# Minibinder mutations against a DUF11 domain-containing protein

The target was a DUF11 domain-containing protein from Pseudomonadota.

Target sequence: MLGKPTVLITVASIYAATPAFAQSPAIQLNSDVELAQEILTEEGAQTQFVEPAKVVPGDKLRFTISYRNVGSDLVEDFVVTNPMPSAVMLAAEGAAEHEVSVDGGDSWGALADMMVTDAVSGEPRAAIAADVTHVRWLLAKVQPGEFGQVQYFAIVR

Starting binder: MIKKITKKEYKELIEESGSKDEPTFFVFEGKLYYIEEPIETGEKFEAYNLGNFNEPVEFELIED

The predicted pose of the binder on its target:
């Protein structure tokens, strides 16, 4: 007769509340993604962004984060942070509008100023778009009732 | 939140992806998701909603 394992479940629930540094109860965030499609016109090829469909490596996606201040007070210095999905890499469009992180959100800046440790050689090298782990935007002032959008672009790996 | 998808729907979505390489992308309820690795068996899998801050979403396979 095989012995049954006796499972003693001791529940010691210590729930640590995590501070919400980039959150404001007054700021509502929404996100969306669109697929770039090339539309041929008489003027030549033009890019149009449409609802997602079949996606393949090399496709360009546009991510839009919308925000609205639903409170009655001005919100200052609100940071919108978005992790970069592992399935995509950051594209060049919009770079002037956002900071990036290549180390999981520990440090931030312009991609051109960043270094990473090369996984093969162990030596420092300049970061590239594929190294970006997060993007963020600083919203200096968001008035009561104000809405707006920030965008980033990425290439499907 | 656990989203439910029939086994037939899942099979059709994976076939429509056109690629067996990772990650696999699919559209469900108008949202774009990706799976880091293919699910060969099982009742549940996790996919990431690219359009919602890369939110991990659990899917449950249900009978047709």
């Amino acid at each position: 007769m095989l012995g049954k394992p006796t499972v003693l479940i001791t529940v010691a629930s210590i729930y640590a509340a995590t501070p919400a540094f980039a959150q404001s109860p007054a700021i509502q965030l929404n996100s969306d993604v669109e697929l770039a499609q090339e539309i041929l016109t008489e003027e030549g090829a033009q890019t149009q962004f449409v609802e997602p469909a079949k996606v393949v490596p090399g496709d360009k996606l546009r991510f839009t984060i919308s925000y609205r201040n639903v409170g009655s007070d001005l919100v200052e210095d609100f940071v919108v942070t978005n992790p970069m999905p592992s399935a995509v890499m950051l594209a060049a469009e919009g770079a002037a509008e956002h900071e990036v992180s290549v180390d999981g959100g520990d440090s931030w800046g312009a991609l051109a100023d960043m270094m990473v440790t090369d996984a093969v050689s162990g030596e420092p090298r300049a970061a590239i778009a594929a190294d970006v782990t997060h993007v963020r935007w600083l919203l200096a002032k968001v008035q009561p009732g104000e809405f707006g959008q920030v965008q980033y672009f990425a290439i499907v790996r | 939140m656990i989203k439910k998808i029939t086994k037939k729907e899942y099979k059709e979505l994976i076939e429509e992806s056109g690629s067996k390489d990772e990650p696999t992308f699919f559209v469900f309820e108008g949202k774009l998701y990706y799976i880091e690795e293919p699910i060969e068996t099982g009742e549940k899998f996790e996919a990431y909603n690219l359009g919602n801050f890369n939110e991990p979403v659990e899917f449950e396979l249900i009978e047709d």

All structures and effects on binding here were computed predictions, not measurements.

## Trial 1: E36M+F53E

Against the starting binder, E36M+F53E was predicted to give a far poorer binder. In the binder's loops, E36 had hydrogen-bonded to target S86, and F53 had packed against target L29, N30, S31 and I65. The variant could not be placed reliably, perhaps because it lost both a polar partner and a ring.

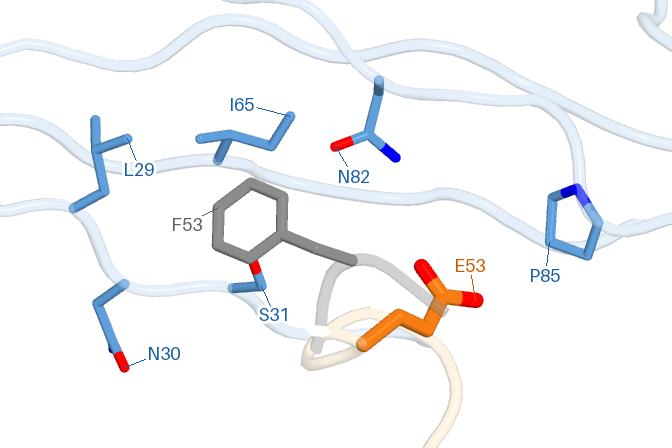
F53E near target L29, S31 and I65, with the old side chain gray, the new one orange and target residues blue. Only one of the repeated predictions is pictured each time, with dashes for its possible hydrogen bonds; the description keeps to bonds found in a majority of the models.

## Trial 2: F25I+L50M+G51V

Predicted affinity for F25I+L50M+G51V went up, and it became the parent sequence. On binder strand 2, I25 kept target V55 and V156 but lost A87. In the loop, M50 added target V88 to F63 and P85, while V51 traded glycine's backbone hydrogen bonds for packing against target S31, D32, V33 and F63. Binder F53 shifted toward target P83 and M84. Fuller nonpolar packing probably helped, though no mutation was tested alone.

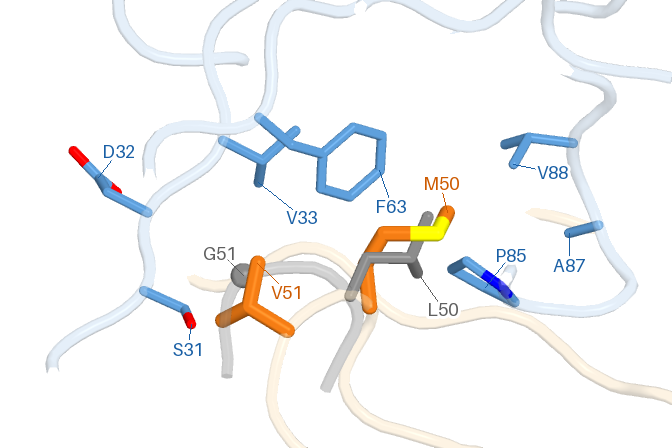
L50M+G51V near target V33, F63, P85 and V88.

## Trial 3: V27M+Y34I

Relative to the parent sequence, V27M+Y34I greatly weakened the predicted association, leaving no dependable pose. Binder V27, on strand 2, had rested on target P52 and A53, and Y34, on strand 3, on target P85 and A87. A longer chain at 27 or the missing ring at 34 may have spoiled that fit.

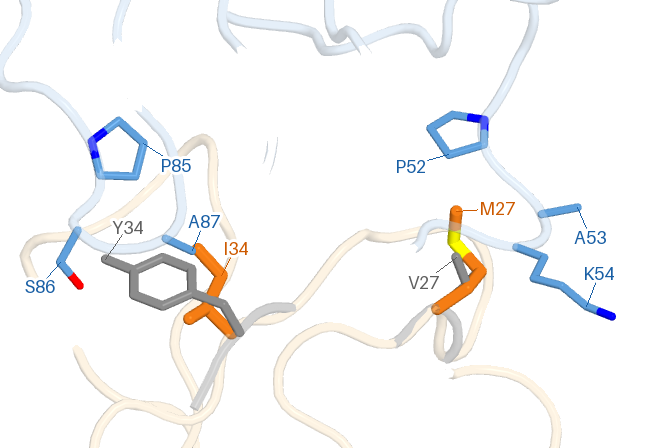
V27M+Y34I overlaid on the parent pose, near target P52, A53, P85 and A87.

## Trial 4: V27I+E36N+M50G

V27I+E36N+M50G was predicted to make a much worse binder, with no reliable placement. Glycine removed the binder side chain that had covered target F63, P85 and V88, a plausible cost. Bulkier I27 and shorter N36 could also have contributed.

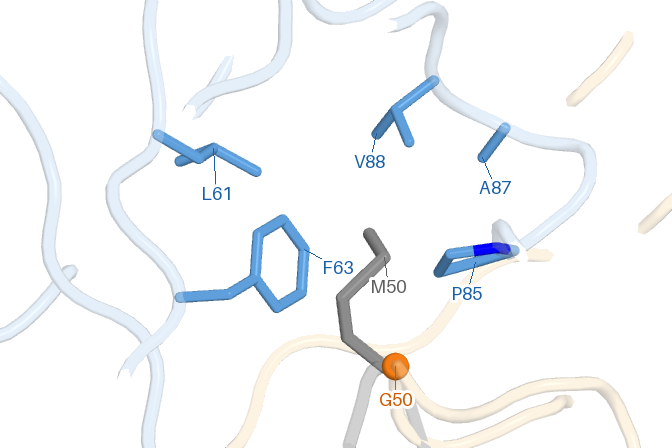
M50G overlaid on the parent pose, near target F63, P85 and V88.

## Trial 5: V27Q+E36Q

Predicted affinity for V27Q+E36Q fell sharply. Binder Q27 kept target A53 but lost P52, while Q36 still hydrogen-bonded to target S86. Binder M50 also lost target V88. A polar amide may have suited the proline and alanine less well than valine did.

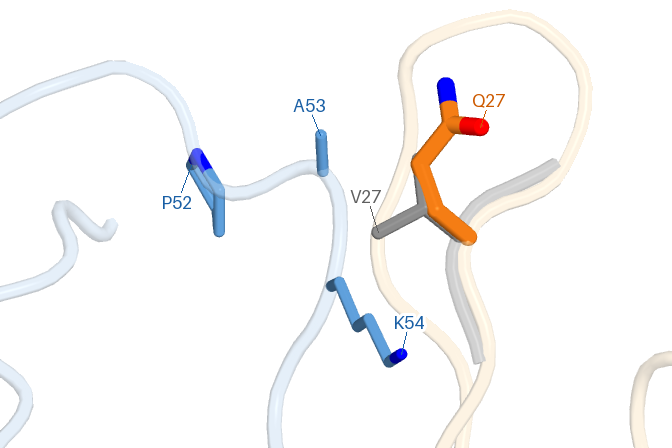
V27Q near target P52 and A53.

## Trial 6: L32K+V51W

L32K+V51W severely weakened the modelled association, and the pose became uncertain. Binder L32, on strand 3, had touched target V33 and V55, which offered nothing to offset lysine's charge. Tryptophan may also have overfilled the space beside target V33 and F63.

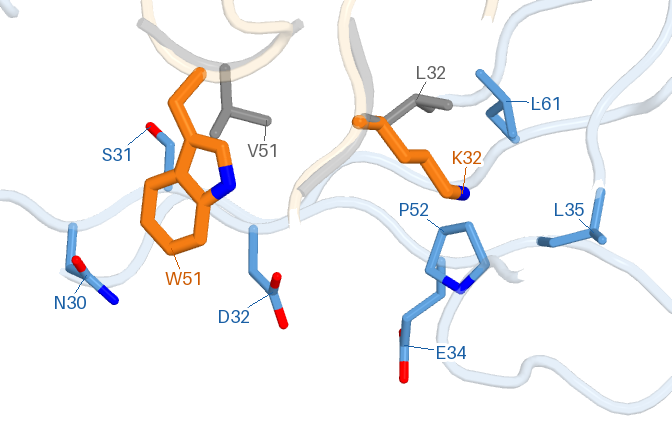
L32K+V51W overlaid on the parent pose, near target S31, D32, P52 and L61.

## Trial 7: I25L+F53W

Against the parent sequence, I25L+F53W was predicted to bind far less well. Binder L25 added target A87, but W53 kept only P85 of the target's P83–P85 stretch. The hydrogen bond to target S86 passed from binder E36 to Y34. The larger ring may have fitted less well.

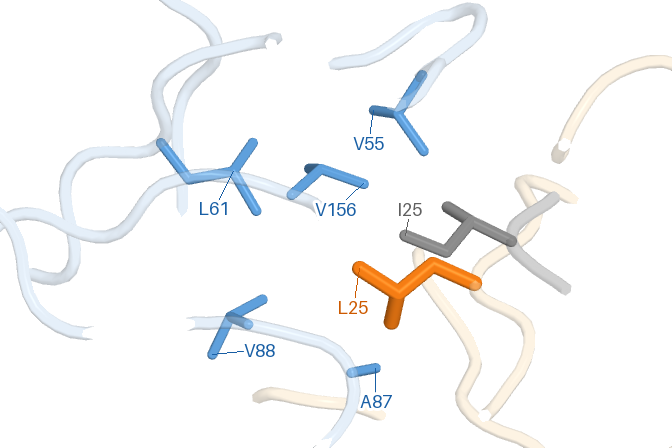
I25L near target V55, A87 and V156.

## Trial 8: S17F+E36Y

Predicted affinity for S17F+E36Y dropped steeply. On binder helix 1, S17 had only grazed the target, whereas F17 packed against target K54 and V56. Binder Y36 kept the hydrogen bond to target S86. Although binder M50 lost target V88, the contacts did not explain so large a drop.

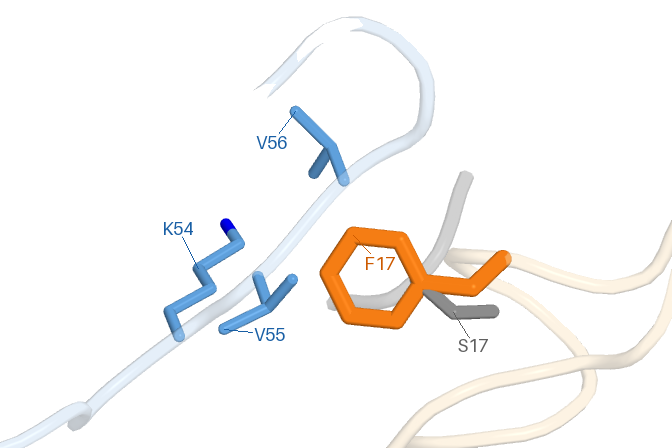
S17F near target K54 and V56.

## Trial 9: E16K+L32M+F53W

E16K+L32M+F53W greatly weakened the predicted association. Binder M32 added target P52 and L61, and W53 kept target P83–P85, but the pose shifted. On binder helix 1, K16 lost the contact that glutamate had made with target K54, possibly through repulsion between like charges.

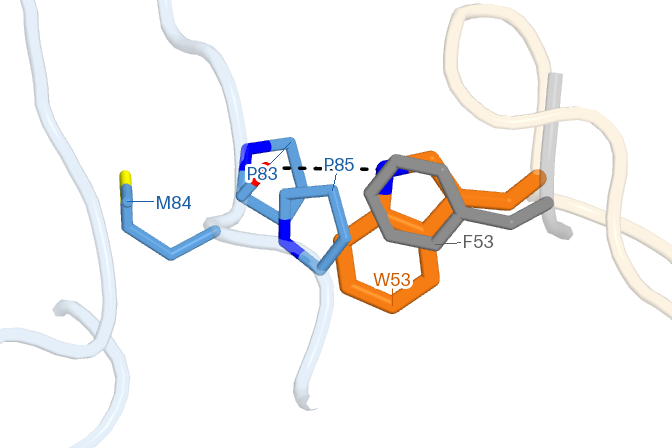
F53W near target P83, M84 and P85.

## Trial 10: E36L+V51K

E36L+V51K was predicted to give a far poorer binder, without a trustworthy pose. Leucine's side chain could not hydrogen-bond to target S86. Lysine put a charge where binder V51 had met target V33 and F63, a likely penalty even with target D32 nearby.

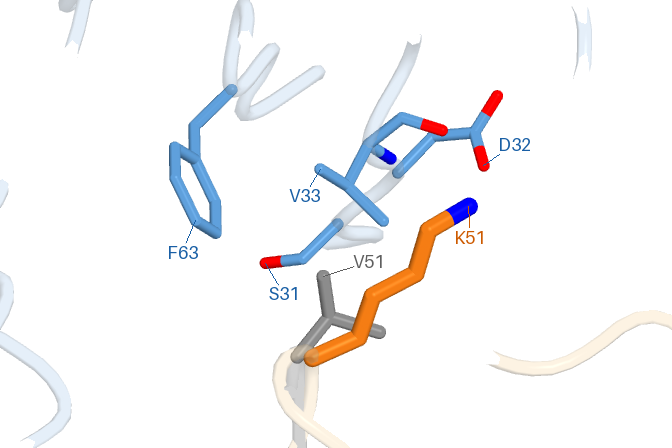
V51K overlaid on the parent pose, near target D32, V33 and F63.

## Trial 11: I25F+F53G

Predicted affinity for I25F+F53G went far down, and no pose was dependable. Phenylalanine at binder position 25 had been compatible with the starting interface, so suspicion fell more on glycine, which removed the ring lying against target P83–P85.

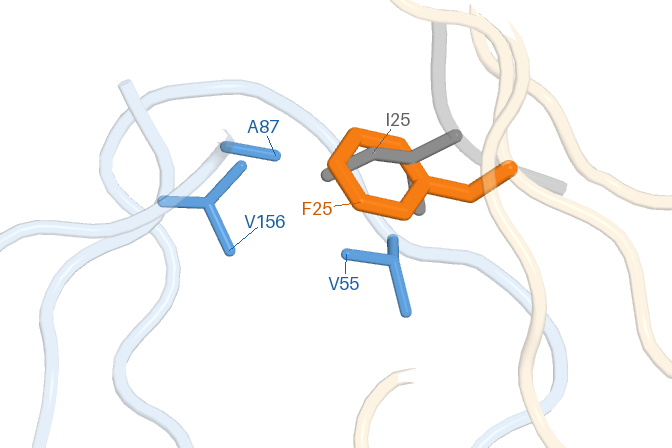
I25F near target V55, A87 and V156.

## Trial 12: S17D+L32Q

Relative to the parent sequence, S17D+L32Q strongly weakened the computed association and left the placement uncertain. Binder S17 had hardly reached the target, so the likelier problem was a polar amide replacing leucine against target V33 and V55.

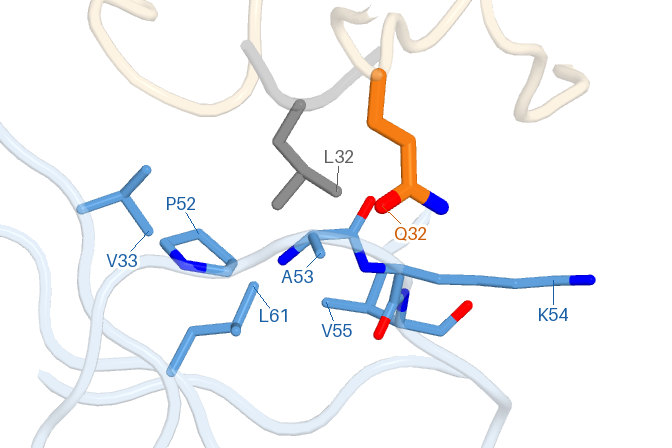
L32Q near target V33, V55 and L61.

## Trial 13: L32F+Y34F

L32F+Y34F was predicted to give a better binder and became the parent sequence. Binder F32 kept target V33 and V55 and added P52 and L61, while F34 retained target P85 and A87 without the hydroxyl. Binder E22 gained target R157, and E16 lost target K54. The ring at 32 plausibly filled its hydrophobic patch better, though the two mutations were not separated.

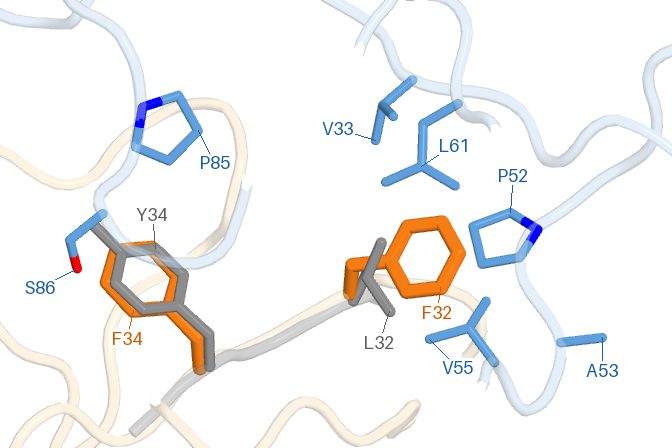
L32F+Y34F near target V33, P52, V55, L61 and P85.

## Trial 14: I25R+G30R

Predicted affinity for I25R+G30R fell sharply, and the binder took a different pose. Binder R25 lost target V55 and V156, kept A87 and hydrogen-bonded to the target R157 backbone. Loop position 30, previously almost clear of the target, formed salt bridges with target D32 and E51. These polar contacts apparently could not replace the original packing.

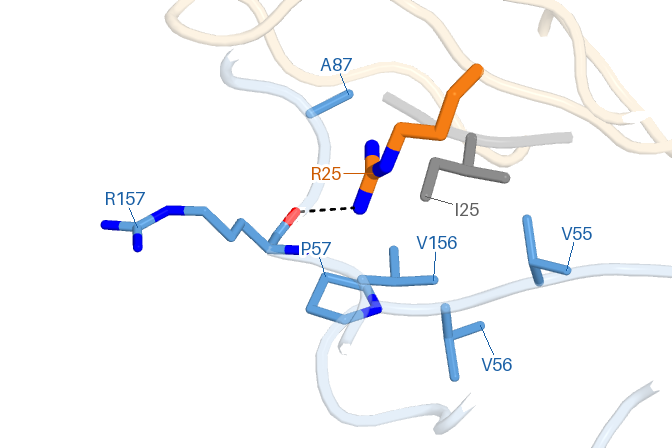
I25R near target V55, A87, V156 and R157.

## Trial 15: F34Y+F53N

F34Y+F53N weakened the predicted association. Binder Y34 made the same contacts as phenylalanine, but N53 kept only target P83, losing M84 and P85. Binder N54 picked up target P85, while V51 lost target F63. The missing ring at 53 seemed the likelier cause.

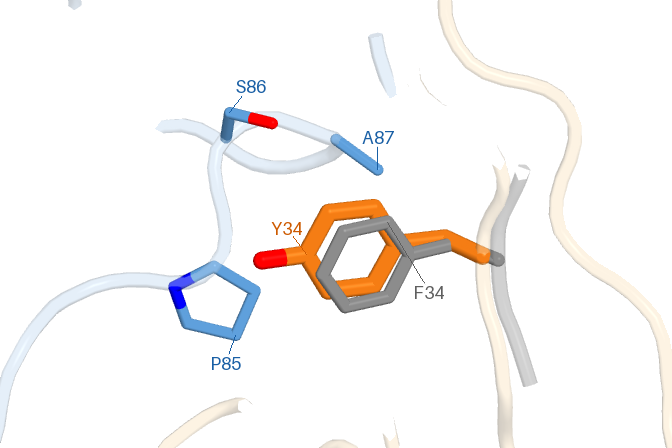
F34Y near target P85, S86 and A87.

## Trial 16: G30V+F32V

Against the parent sequence, G30V+F32V was predicted to be a much poorer binder, with no reliable pose. Valine was probably too small to span target V33, P52, V55 and L61 as binder F32 had. Replacing G30 may also have strained the binder's loop.

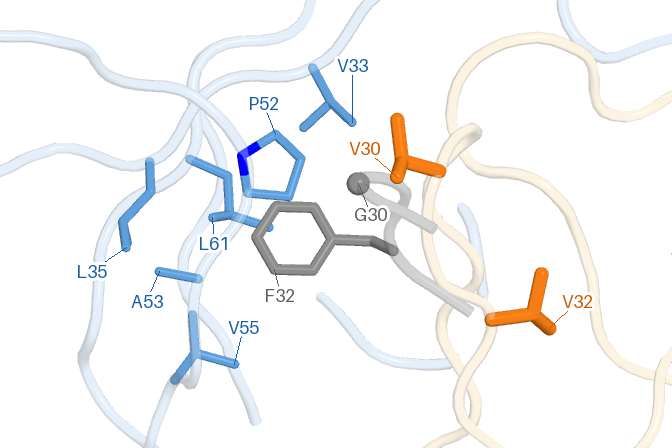
G30V+F32V overlaid on the parent pose, near target V33, P52, V55 and L61.

## Trial 17: F32K+N52D

Predicted affinity for F32K+N52D dropped steeply, and the variant could not be placed with confidence. Binder loop residue N52 had made no lasting target contact, which pointed to lysine as a poor match for the nonpolar patch under F32.

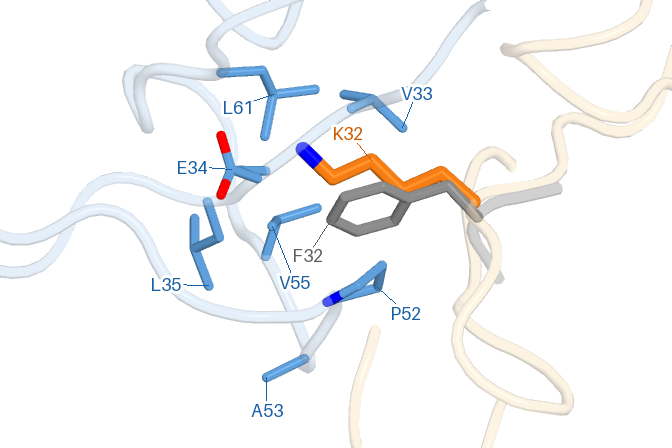
F32K overlaid on the parent pose, near target V33, P52, V55 and L61.

## Trial 18: E22D+F32R+E36A

E22D+F32R+E36A greatly weakened the modelled association, again without a dependable pose. Arginine brought charge to the same nonpolar patch. The other mutations shortened the binder loop residue touching target R157 and removed the hydrogen-bond partner of target S86, so any of them could have contributed.

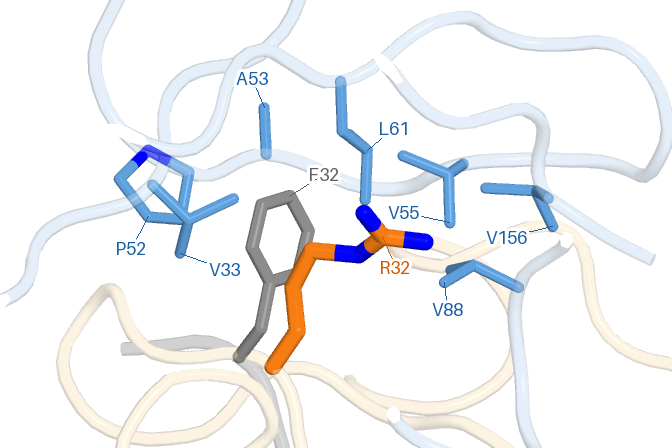
F32R overlaid on the parent pose, near target V33, P52, V55 and L61.

## Trial 19: T24I+N52D

T24I+N52D was predicted to give a better binder and was kept. Neither binder position 24, on strand 2, nor loop position 52 touched the target consistently before or after, so the contacts did not explain the gain. The result did suggest that lysine had been the problem in trial 17.

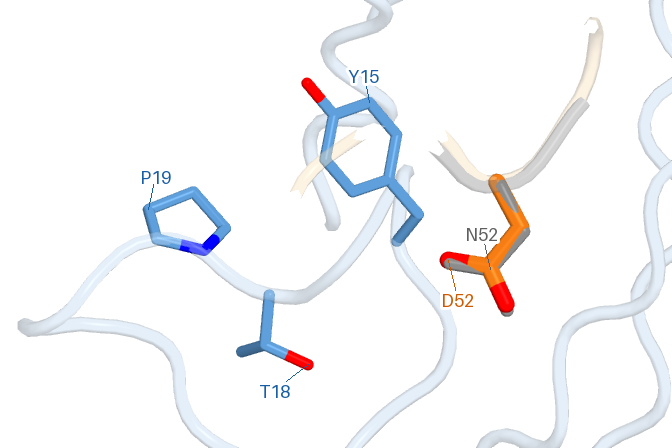
N52D with target Y15, T18 and P19.

## Final design and target preferences

The best design overall carried T24I+F25I+L32F+Y34F+L50M+G51V+N52D. Its modelled interface was confident, and it was predicted to bind far better than the starting binder.

Final binder: MIKKITKKEYKELIEESGSKDEPIIFVFEGKFYFIEEPIETGEKFEAYNMVDFNEPVEFELIED

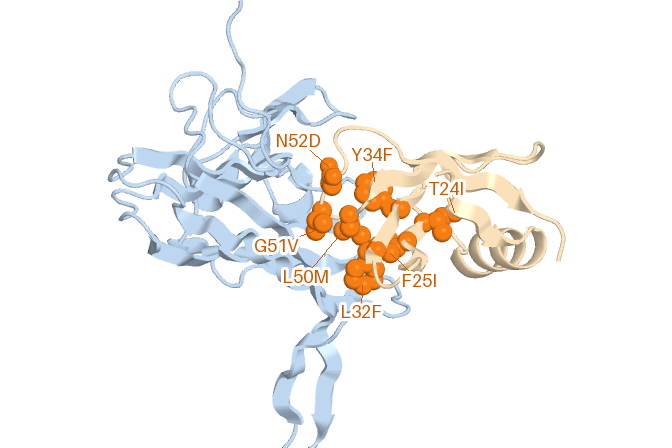
The final complex, with the target pale blue, the binder pale orange and side chains that differ from the start as orange spheres.

The predictions favored a largely hydrophobic binder face, although mutations always came in groups and single-position preferences were inferred. On the binder's strands, they favored an aromatic ring at 32 against target V33, P52, V55 and L61, and another at 34 against target P85 and A87. Branched nonpolar residues suited binder position 25, against target V55, A87 and V156, and position 27, where valine met target P52 and A53.

In the binder's loop, they favored methionine at 50 over target F63 and P85, compact valine at 51 beside target S31–V33, and phenylalanine at 53 along target P83–P85. At the edges, binder E36 hydrogen-bonded to target S86, E16 formed a salt bridge with target K54, and E22 touched target R157.

The predictions argued against charged or polar side chains at binder positions 25, 27, 32, 51 and 53, small ones at 32, 50 and 53, and tryptophan at 51 or 53. Extra contacts at the rim did not reliably improve predicted binding.